Q: A phenylalanine on a strand, with methionines and polar loops nearby, marks this site on a nonstructural protein from unclassified Microviridae. The binder is an 84-residue helical minibinder.

Target: MRLTMVLKCFAILDIKAELFGPPFFMSTNGEAVRAFKDLSNDRNTTVGKHPEDYRLMRLGTFDNVSGKLSEVEPGSLGFGSDYMDLPSGAVPIGVKAVS

Starting binder: MKTLREQLEELERELAELGEDNPPLESMAQMAKDQMEVVEALAAGGSGIPPAALYQQRKIAEAQLRSGKRLFREGIAEVRRARQ

A model of the two together, with the target as the first chain:
């Protein structure tokens, strides 16, 4: 039996510096989002100190059997501020979620 | 409570129980070991990296390891289904 293991590649973009941090790999987008949410809610992390300045980006895939790295156009999975556990009804300044 | 190392040891035993060579699963098992070594190195610290950045990288590495273990478990399940 032959398995293929295809990992998705992600990185955190500092939108002020327009620089990506080190890439990391997970099997699903949901796992990456969960990890990023945990960072956004942890004030001891770089993201958690300024969640509005960081964006989770999807960069591509890696097949660990063939060694093939396939890139995609970088796509945003959201800002750190989108995932904060704020009090119910709290909305960041400048968001047009109401009115 | 199981440590990440104990969980990896369980996965390795499951691989051995298959009783046949399976290079893709062996590669997955090796990746999980390498990822765990990265987590342990980051936990040890001692670099000149700012504490918040180091802590963040450790949390990312731990999440990456959990994802890799889940994918390995799915591979084991697929091998078992293929035996039918």
């Amino acid at each position: 039996m032959r398995l293929t293991m295809v990992l998705k590649c992600f990185a955190i973009l500092d939108i002020k510096a327009e620089l990506f941090g080190p890439p990391f790999f997970m099997s699903t987008n949901g796992e990456a989002v969960r990890a990023f949410k945990d960072l956004s809610n942890d004030r001891n992390t770089t993201v958690g100190k300024h969640p509005e300045d960081y964006r989770l980006m999807r960069l591509g895939t890696f097949d660990n059997v063939s060694g093939k790295l396939s890139e995609v156009e970088p796509g945003s999975l959201g800002f750190g501020s989108d995932y904060m556990d704020l009090p119910s009804g709290a909305v960041p300044i400048g968001v047009k979620a109401v009115s | 409570m199981k440590t990440l190392r104990e969980q990896l040891e369980e996965l390795e035993r499951e691989l051995a129980e298959l009783g046949e060579d399976n290079p893709p699963l062996e590669s997955m098992a090796q990746m999980a070991k390498d990822q765990m070594e990265v987590v342990e190195a980051l936990a040890a610290g001692g670099s000149g990296i700012p504490p918040a950045a180091l802590y963040q990288q450790r949390k990312i590495a731990e999440a990456q390891l959990r994802s890799g273990k889940r994918l390995f478990r799915e591979g084991i399940a697929e091998v078992r289904r293929a035996r039918q």

What are the answers based on?

A: Every structure and every verdict on binding here comes from computational prediction, and none from measurement.

Q: The first round pairs Q56→I and R70→K in binder helix 3. Q56 hydrogen-bonds to the target backbone at T46 and V47, while R70 bonds to target S27 and E31. Is affinity expected to increase?

A: No, a large decrease is expected, and the start remains the running best. No reliable complex emerges. Isoleucine cannot make glutamine's side-chain hydrogen bonds, a plausible cause, though either swap could contribute.

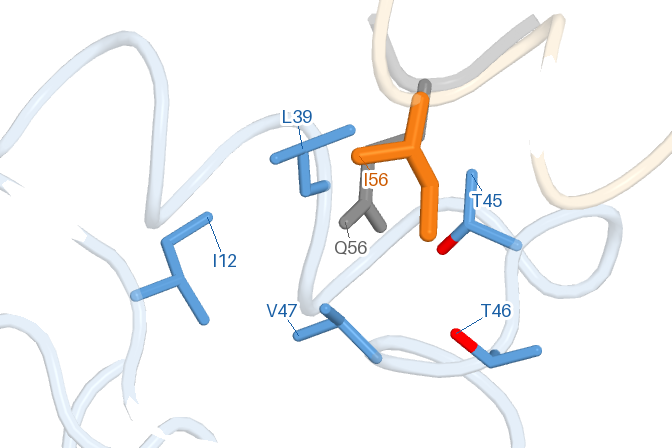
Binder Q56→I near target L39, T46 and V47, with the old side chain gray, the new one orange and target residues blue. Throughout, dashed lines are the polar contacts of just the one model drawn; a bond that most other predictions lack is treated as absent in the text.

Q: Binder A52, in helix 3, rests against target T45 and K49. Does the A52→H variant bind more tightly than the running best?

A: No, predicted binding is essentially unchanged, so alanine stays. Histidine also reaches target T46, suggesting there is room for a ring but little reward.

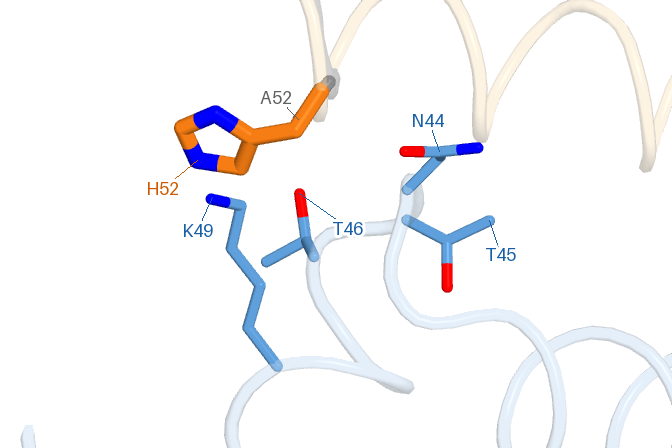
Binder A52→H beside target T45, T46 and K49.

Q: Does the binder do better with Q56→W and E78→F? Q56 holds the target backbone, and E78, farther along helix 3, touches target L3.

A: No, far worse in the prediction, and both are dropped. The binder's placement becomes uncertain. Tryptophan may be too bulky for glutamine's niche, but its effect is not isolated.

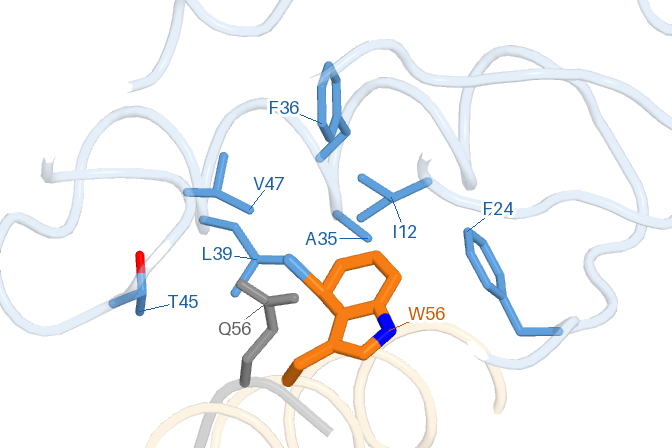
Binder Q56→W among target F24, L39, T45 and V47.

Q: Binder Y55, in helix 3, hydrogen-bonds to target D42 and lies against N44 and T45. Does Y55→E show enhanced affinity?

A: Yes, predicted affinity is enhanced, and E55 is carried forward. It still touches target N44 and T45, while binder A52 gains a backbone hydrogen bond to target T46 and binder P24 meets target M5. Glutamate should repel target D42, so the local contacts don't explain the gain; the binder may settle better overall.

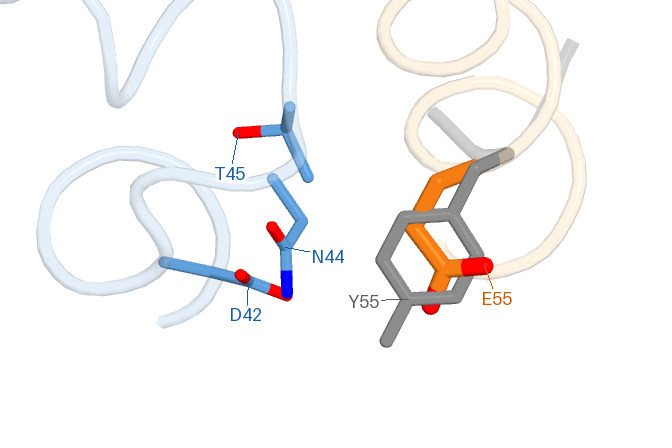
Binder Y55→E beside target D42, N44 and T45.

Q: Binder M28 in helix 2 touches target L7, and A63 in helix 3 touches target M26. Do M28→F and A63→L make binding better?

A: No, modelled binding is much worse, and neither is kept. F28 still meets target L7, while L63 contacts target A35 instead. The added bulk may keep the helices from sitting close.

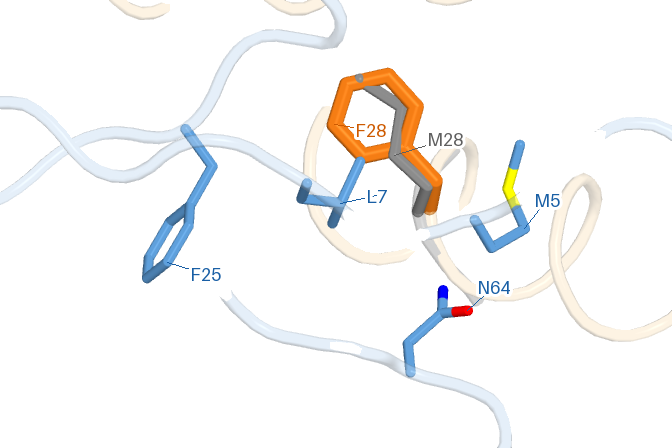
Binder M28→F near target M5, L7 and F25.

Q: In binder helix 3, S67 hydrogen-bonds to target S27 and E31, and L71 leans on target M5 and S27. What happens to affinity with S67→N and L71→E?

A: Predicted affinity rises, and both join the running best. N67 bonds to the backbone and side chain of target S27 and lies against M26 and E31. E71 hydrogen-bonds to that serine too and forms a salt bridge with target R2. This patch seems to suit polar partners, though neither swap can take sole credit.

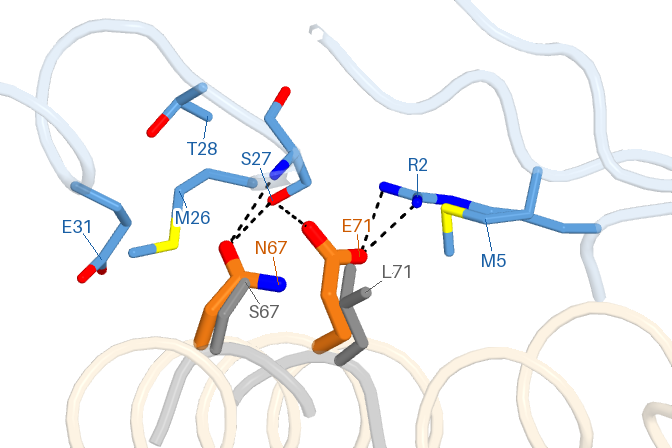
Binder S67→N and L71→E around target R2, M26, S27 and E31.

Q: Binder L25, in helix 2, only grazes target M5. Is L25→V expected to increase affinity?

A: No, a decrease is expected, so leucine stays. Valine makes no lasting contact, and binder E20 loses target M1. A shorter, beta-branched residue may support this helix less well.

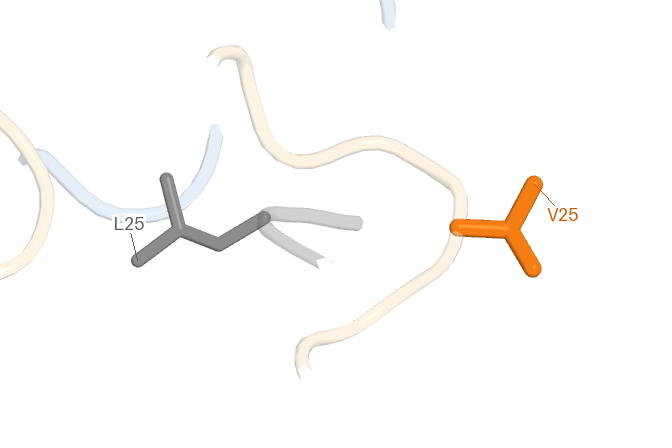
Binder L25→V, with the old binder laid onto the new pose and no target residue close enough to draw.

Q: Binder N22, in a loop, touches target M1, which G75 in helix 3 just brushes. Is binding tighter with N22→F and G75→W?

A: No, computed binding is weaker, and both are discarded. W75 covers target M1, R2 and L3, but F22 finds no stable partner, and binder A52 loses its backbone bond to target T46. The new packing may come at the cost of fit elsewhere.

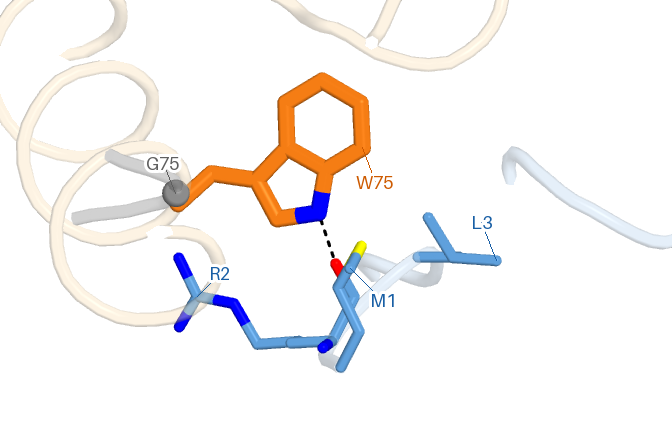
Binder G75→W by target M1, R2 and L3, with the old binder laid onto the new pose.

Q: Binder E71 engages target R2 and S27, and V79, also in helix 3, touches target M1. Does the binder do better with E71→F and V79→Y?

A: No, it is predicted to do far worse, so neither stays. F71 trades the polar bonds for contact with target M5, and Y79 has no consistent partner. Losing those bonds is a likely contributor.

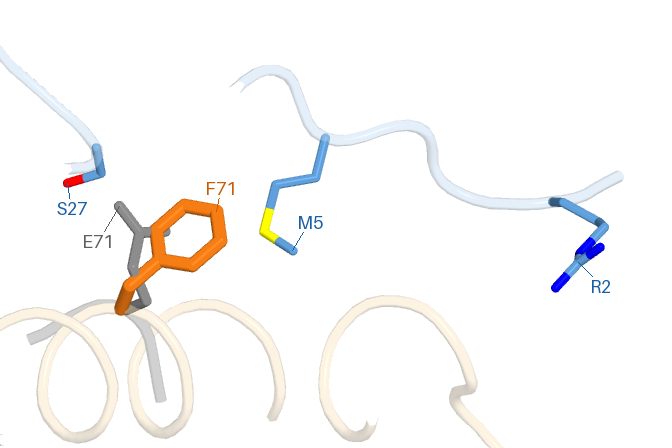
Binder E71→F near target R2, M5 and S27.

Q: Binder A16, in helix 1, has no regular contact with the target. Does A16→R enhance affinity?

A: No, predicted affinity is comparable, and alanine stays. Arginine doesn't engage the target either. Binder E20 and V79 let go of target M1, suggesting those contacts matter little.

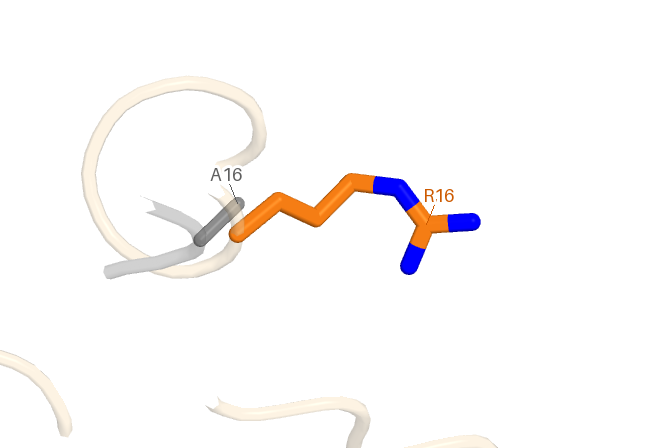
Binder A16→R, with no target residue close enough to draw.

Q: Neither Q35 in binder helix 2 nor G68 in helix 3 keeps in touch with the target. Do Q35→Y and G68→A improve binding?

A: Yes, predicted binding goes up, and both enter the running best. Y35 settles against target F24, the strand phenylalanine, while A68 makes no firm contact. Aromatic packing may help, as may alanine's stronger preference for a helix; this round cannot separate them.

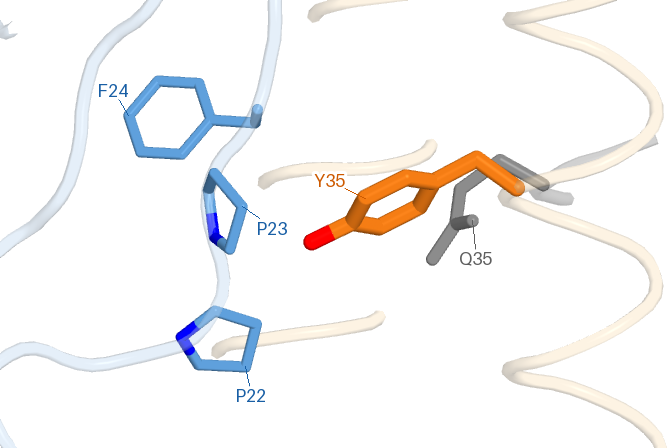
Binder Q35→Y beside target P22, P23 and F24.

Q: Binder M28 now touches target M5 and L7, and Q57 in helix 3 touches target P22. What happens to affinity with M28→Y and Q57→Y?

A: Computed affinity holds steady, and neither is adopted. The tyrosines keep those contacts, and Y28 adds a hydrogen bond to the backbone of target F25. Binder M31 and Y35, however, lose target L7 and F24 respectively, so gains and losses may cancel.

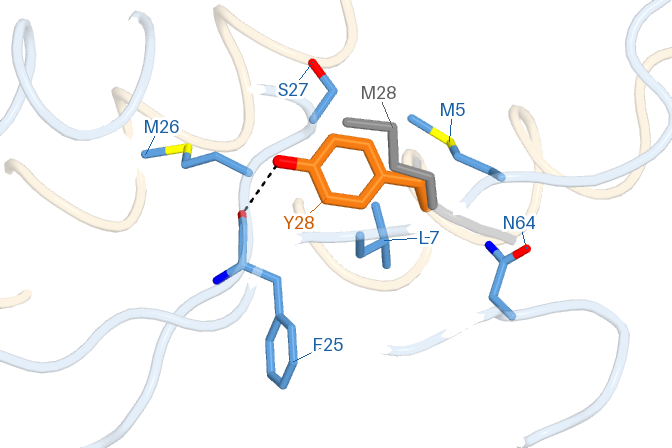
Binder M28→Y among target M5, L7 and F25.

Q: Binder K59, in helix 3, lies along target L39 and T45 and forms a salt bridge with D42. Is K59→Y expected to increase affinity?

A: No, a steep decrease is expected, so lysine stays. The variant has no dependable docked position. Lysine's flexible stem and positive tip probably suit this spot better than a neutral ring.

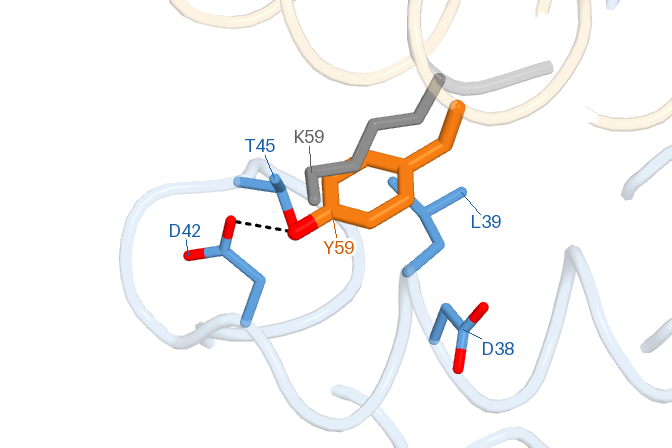
Binder K59→Y near target D38, L39, D42 and T45.

Q: In binder helix 3, I60 nestles against target F24 and L39, and N67 bonds to target S27. Does a variant with I60→W and N67→Y bind more tightly?

A: No, predicted binding is far weaker, and both are dropped. With no convincing complex, the new contacts are unknown. Either large ring could crowd a closely fitted surface.

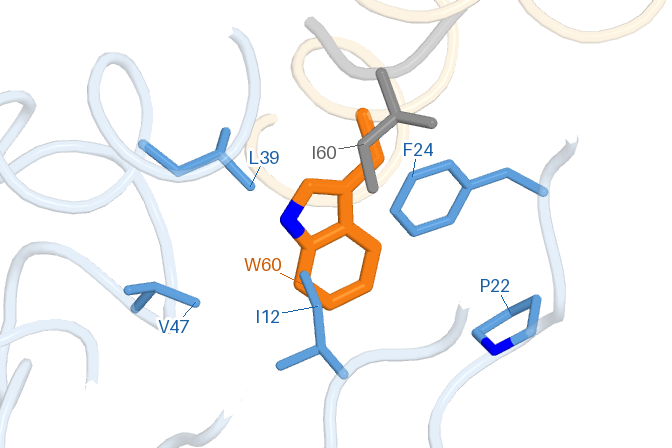
Binder I60→W near target F24, L39 and V47, with the variant laid onto the earlier design's pose.

Q: In the running best, binder E71 touches and hydrogen-bonds to target S27. Is binding better with E71→D?

A: No, it is modelled as far worse, and glutamate stays. The binder cannot be placed with confidence. Aspartate keeps the charge but is one carbon shorter and less suited to helices, so charge alone seems insufficient.

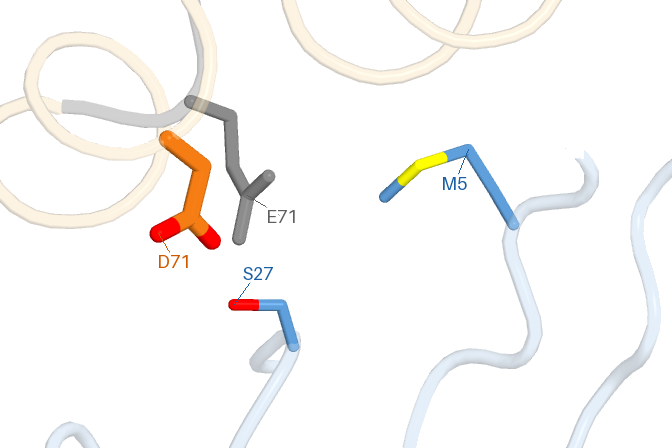
Binder E71→D near target M5 and S27, with the variant laid onto the earlier design's pose.

Q: Binder K59 pairs with target D42, and binder R70 pairs with target E31, close to the like-charged R34. Does combining K59→Y with R70→Y enhance affinity?

A: No, predicted affinity is greatly diminished, and neither is kept. Y59 hydrogen-bonds to target D42 and packs around it, but Y70 disengages, and binder Y35 and Q56 lose packing. Neutral rings apparently cannot replace the salt bridges.

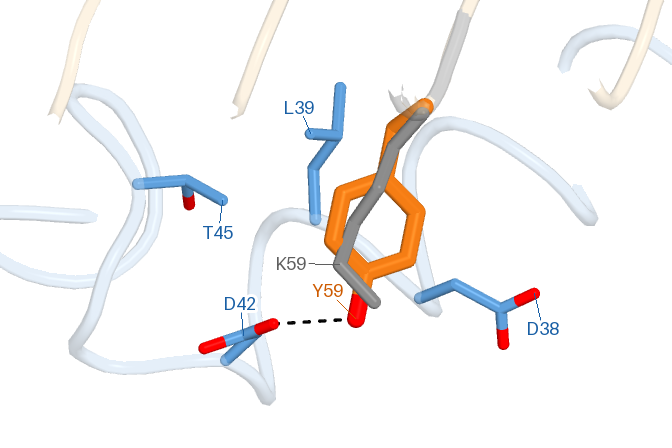
Binder K59→Y beside target D38, L39, D42 and T45.

Q: Binder E37, in helix 2, has no settled target contact, while E71 bonds to target S27. Do E37→R and E71→A make binding better?

A: No, computed binding is much worse, so both are discarded. R37 stays unengaged, A71 only skims target M5, and binder Y35 loses target F24. The missing bond to the serine is a likely cause, though the charge reversal could also matter.

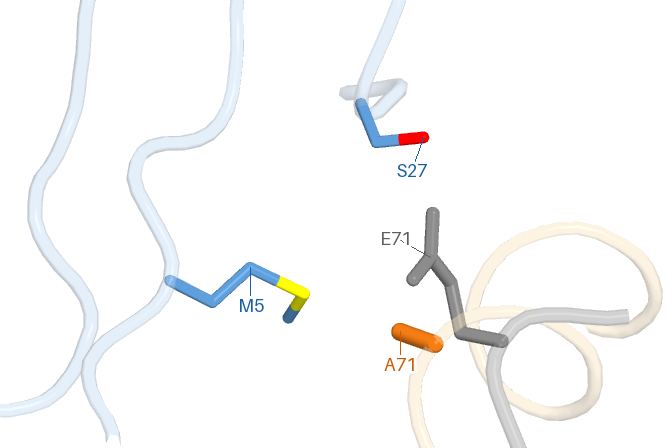
Binder E71→A near target M5 and S27.

Q: Binder Q56 bonds to the target backbone at T46 and V47, and Q57 rests on target P22. What happens to affinity with Q56→D and Q57→E?

A: Predicted affinity falls sharply, and neither is retained. No trustworthy arrangement appears. Aspartate lacks glutamine's reach and hydrogen-bond donor, which may explain it, though Q57→E could share the blame.

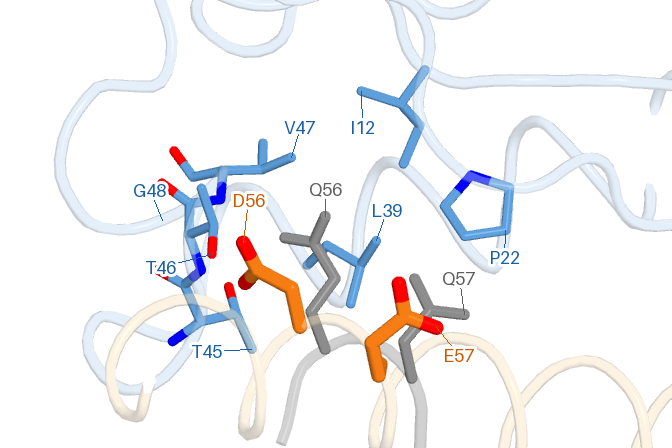
Binder Q56→D and Q57→E near target P22, T46 and V47, with the variant laid onto the earlier design's pose.

Q: The binder's own S27, in helix 2, lightly brushes target N64, while K59 pairs with target D42. Are S27→F and K59→H expected to increase affinity?

A: No, a decrease is expected, and the running best stands. F27 reaches target L7. H59 touches target L39 and hydrogen-bonds to D42, probably a poor substitute for the salt bridge, although the swaps are not separated.

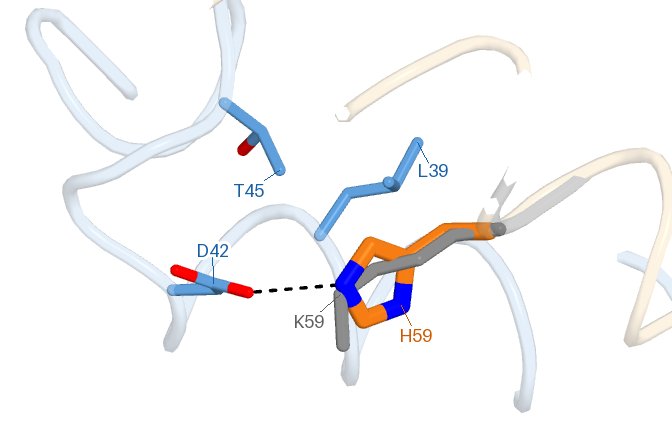
Binder K59→H beside target L39, D42 and T45.

Q: Which design comes out best overall?

A: The one carrying Q35→Y, Y55→E, S67→N, G68→A and L71→E. It is predicted to bind far better than the start, with a confidently modelled interface.

Its sequence: MKTLREQLEELERELAELGEDNPPLESMAQMAKDYMEVVEALAAGGSGIPPAALEQQRKIAEAQLRNAKREFREGIAEVRRARQ

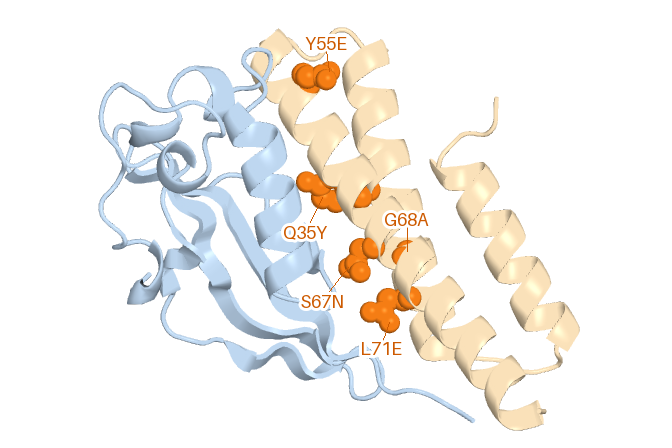
The whole final complex, with the target pale blue, the binder pale orange and side chains that differ from the start as orange spheres.

Q: What does this target want from a binder?

A: The predictions favor a closely fitted helix 3 carrying most of the interface. Glutamine at binder position 56 bonds to the target backbone at T46 and V47, lysine at 59 pairs with target D42, and isoleucine at 60 fits against target F24 and L39. Farther along, glutamine at 64 bonds to the backbone of target F25, asparagine at 67 and glutamate at 71 hold target S27, and arginine at 70 pairs with target E31. Helix 2 adds methionines at 28 and 31 against target L7 and tyrosine at 35 against target F24.

Single swaps support binder L25, E55, K59 and E71 most directly; the other preferences rest on paired swaps or modelled contacts alone. The predictions favor keeping the charge at 59 and the full length of glutamate at 71, and avoiding extra bulk at 56, 60, 63 and 67. Added rings seem to offer little when they displace existing contacts.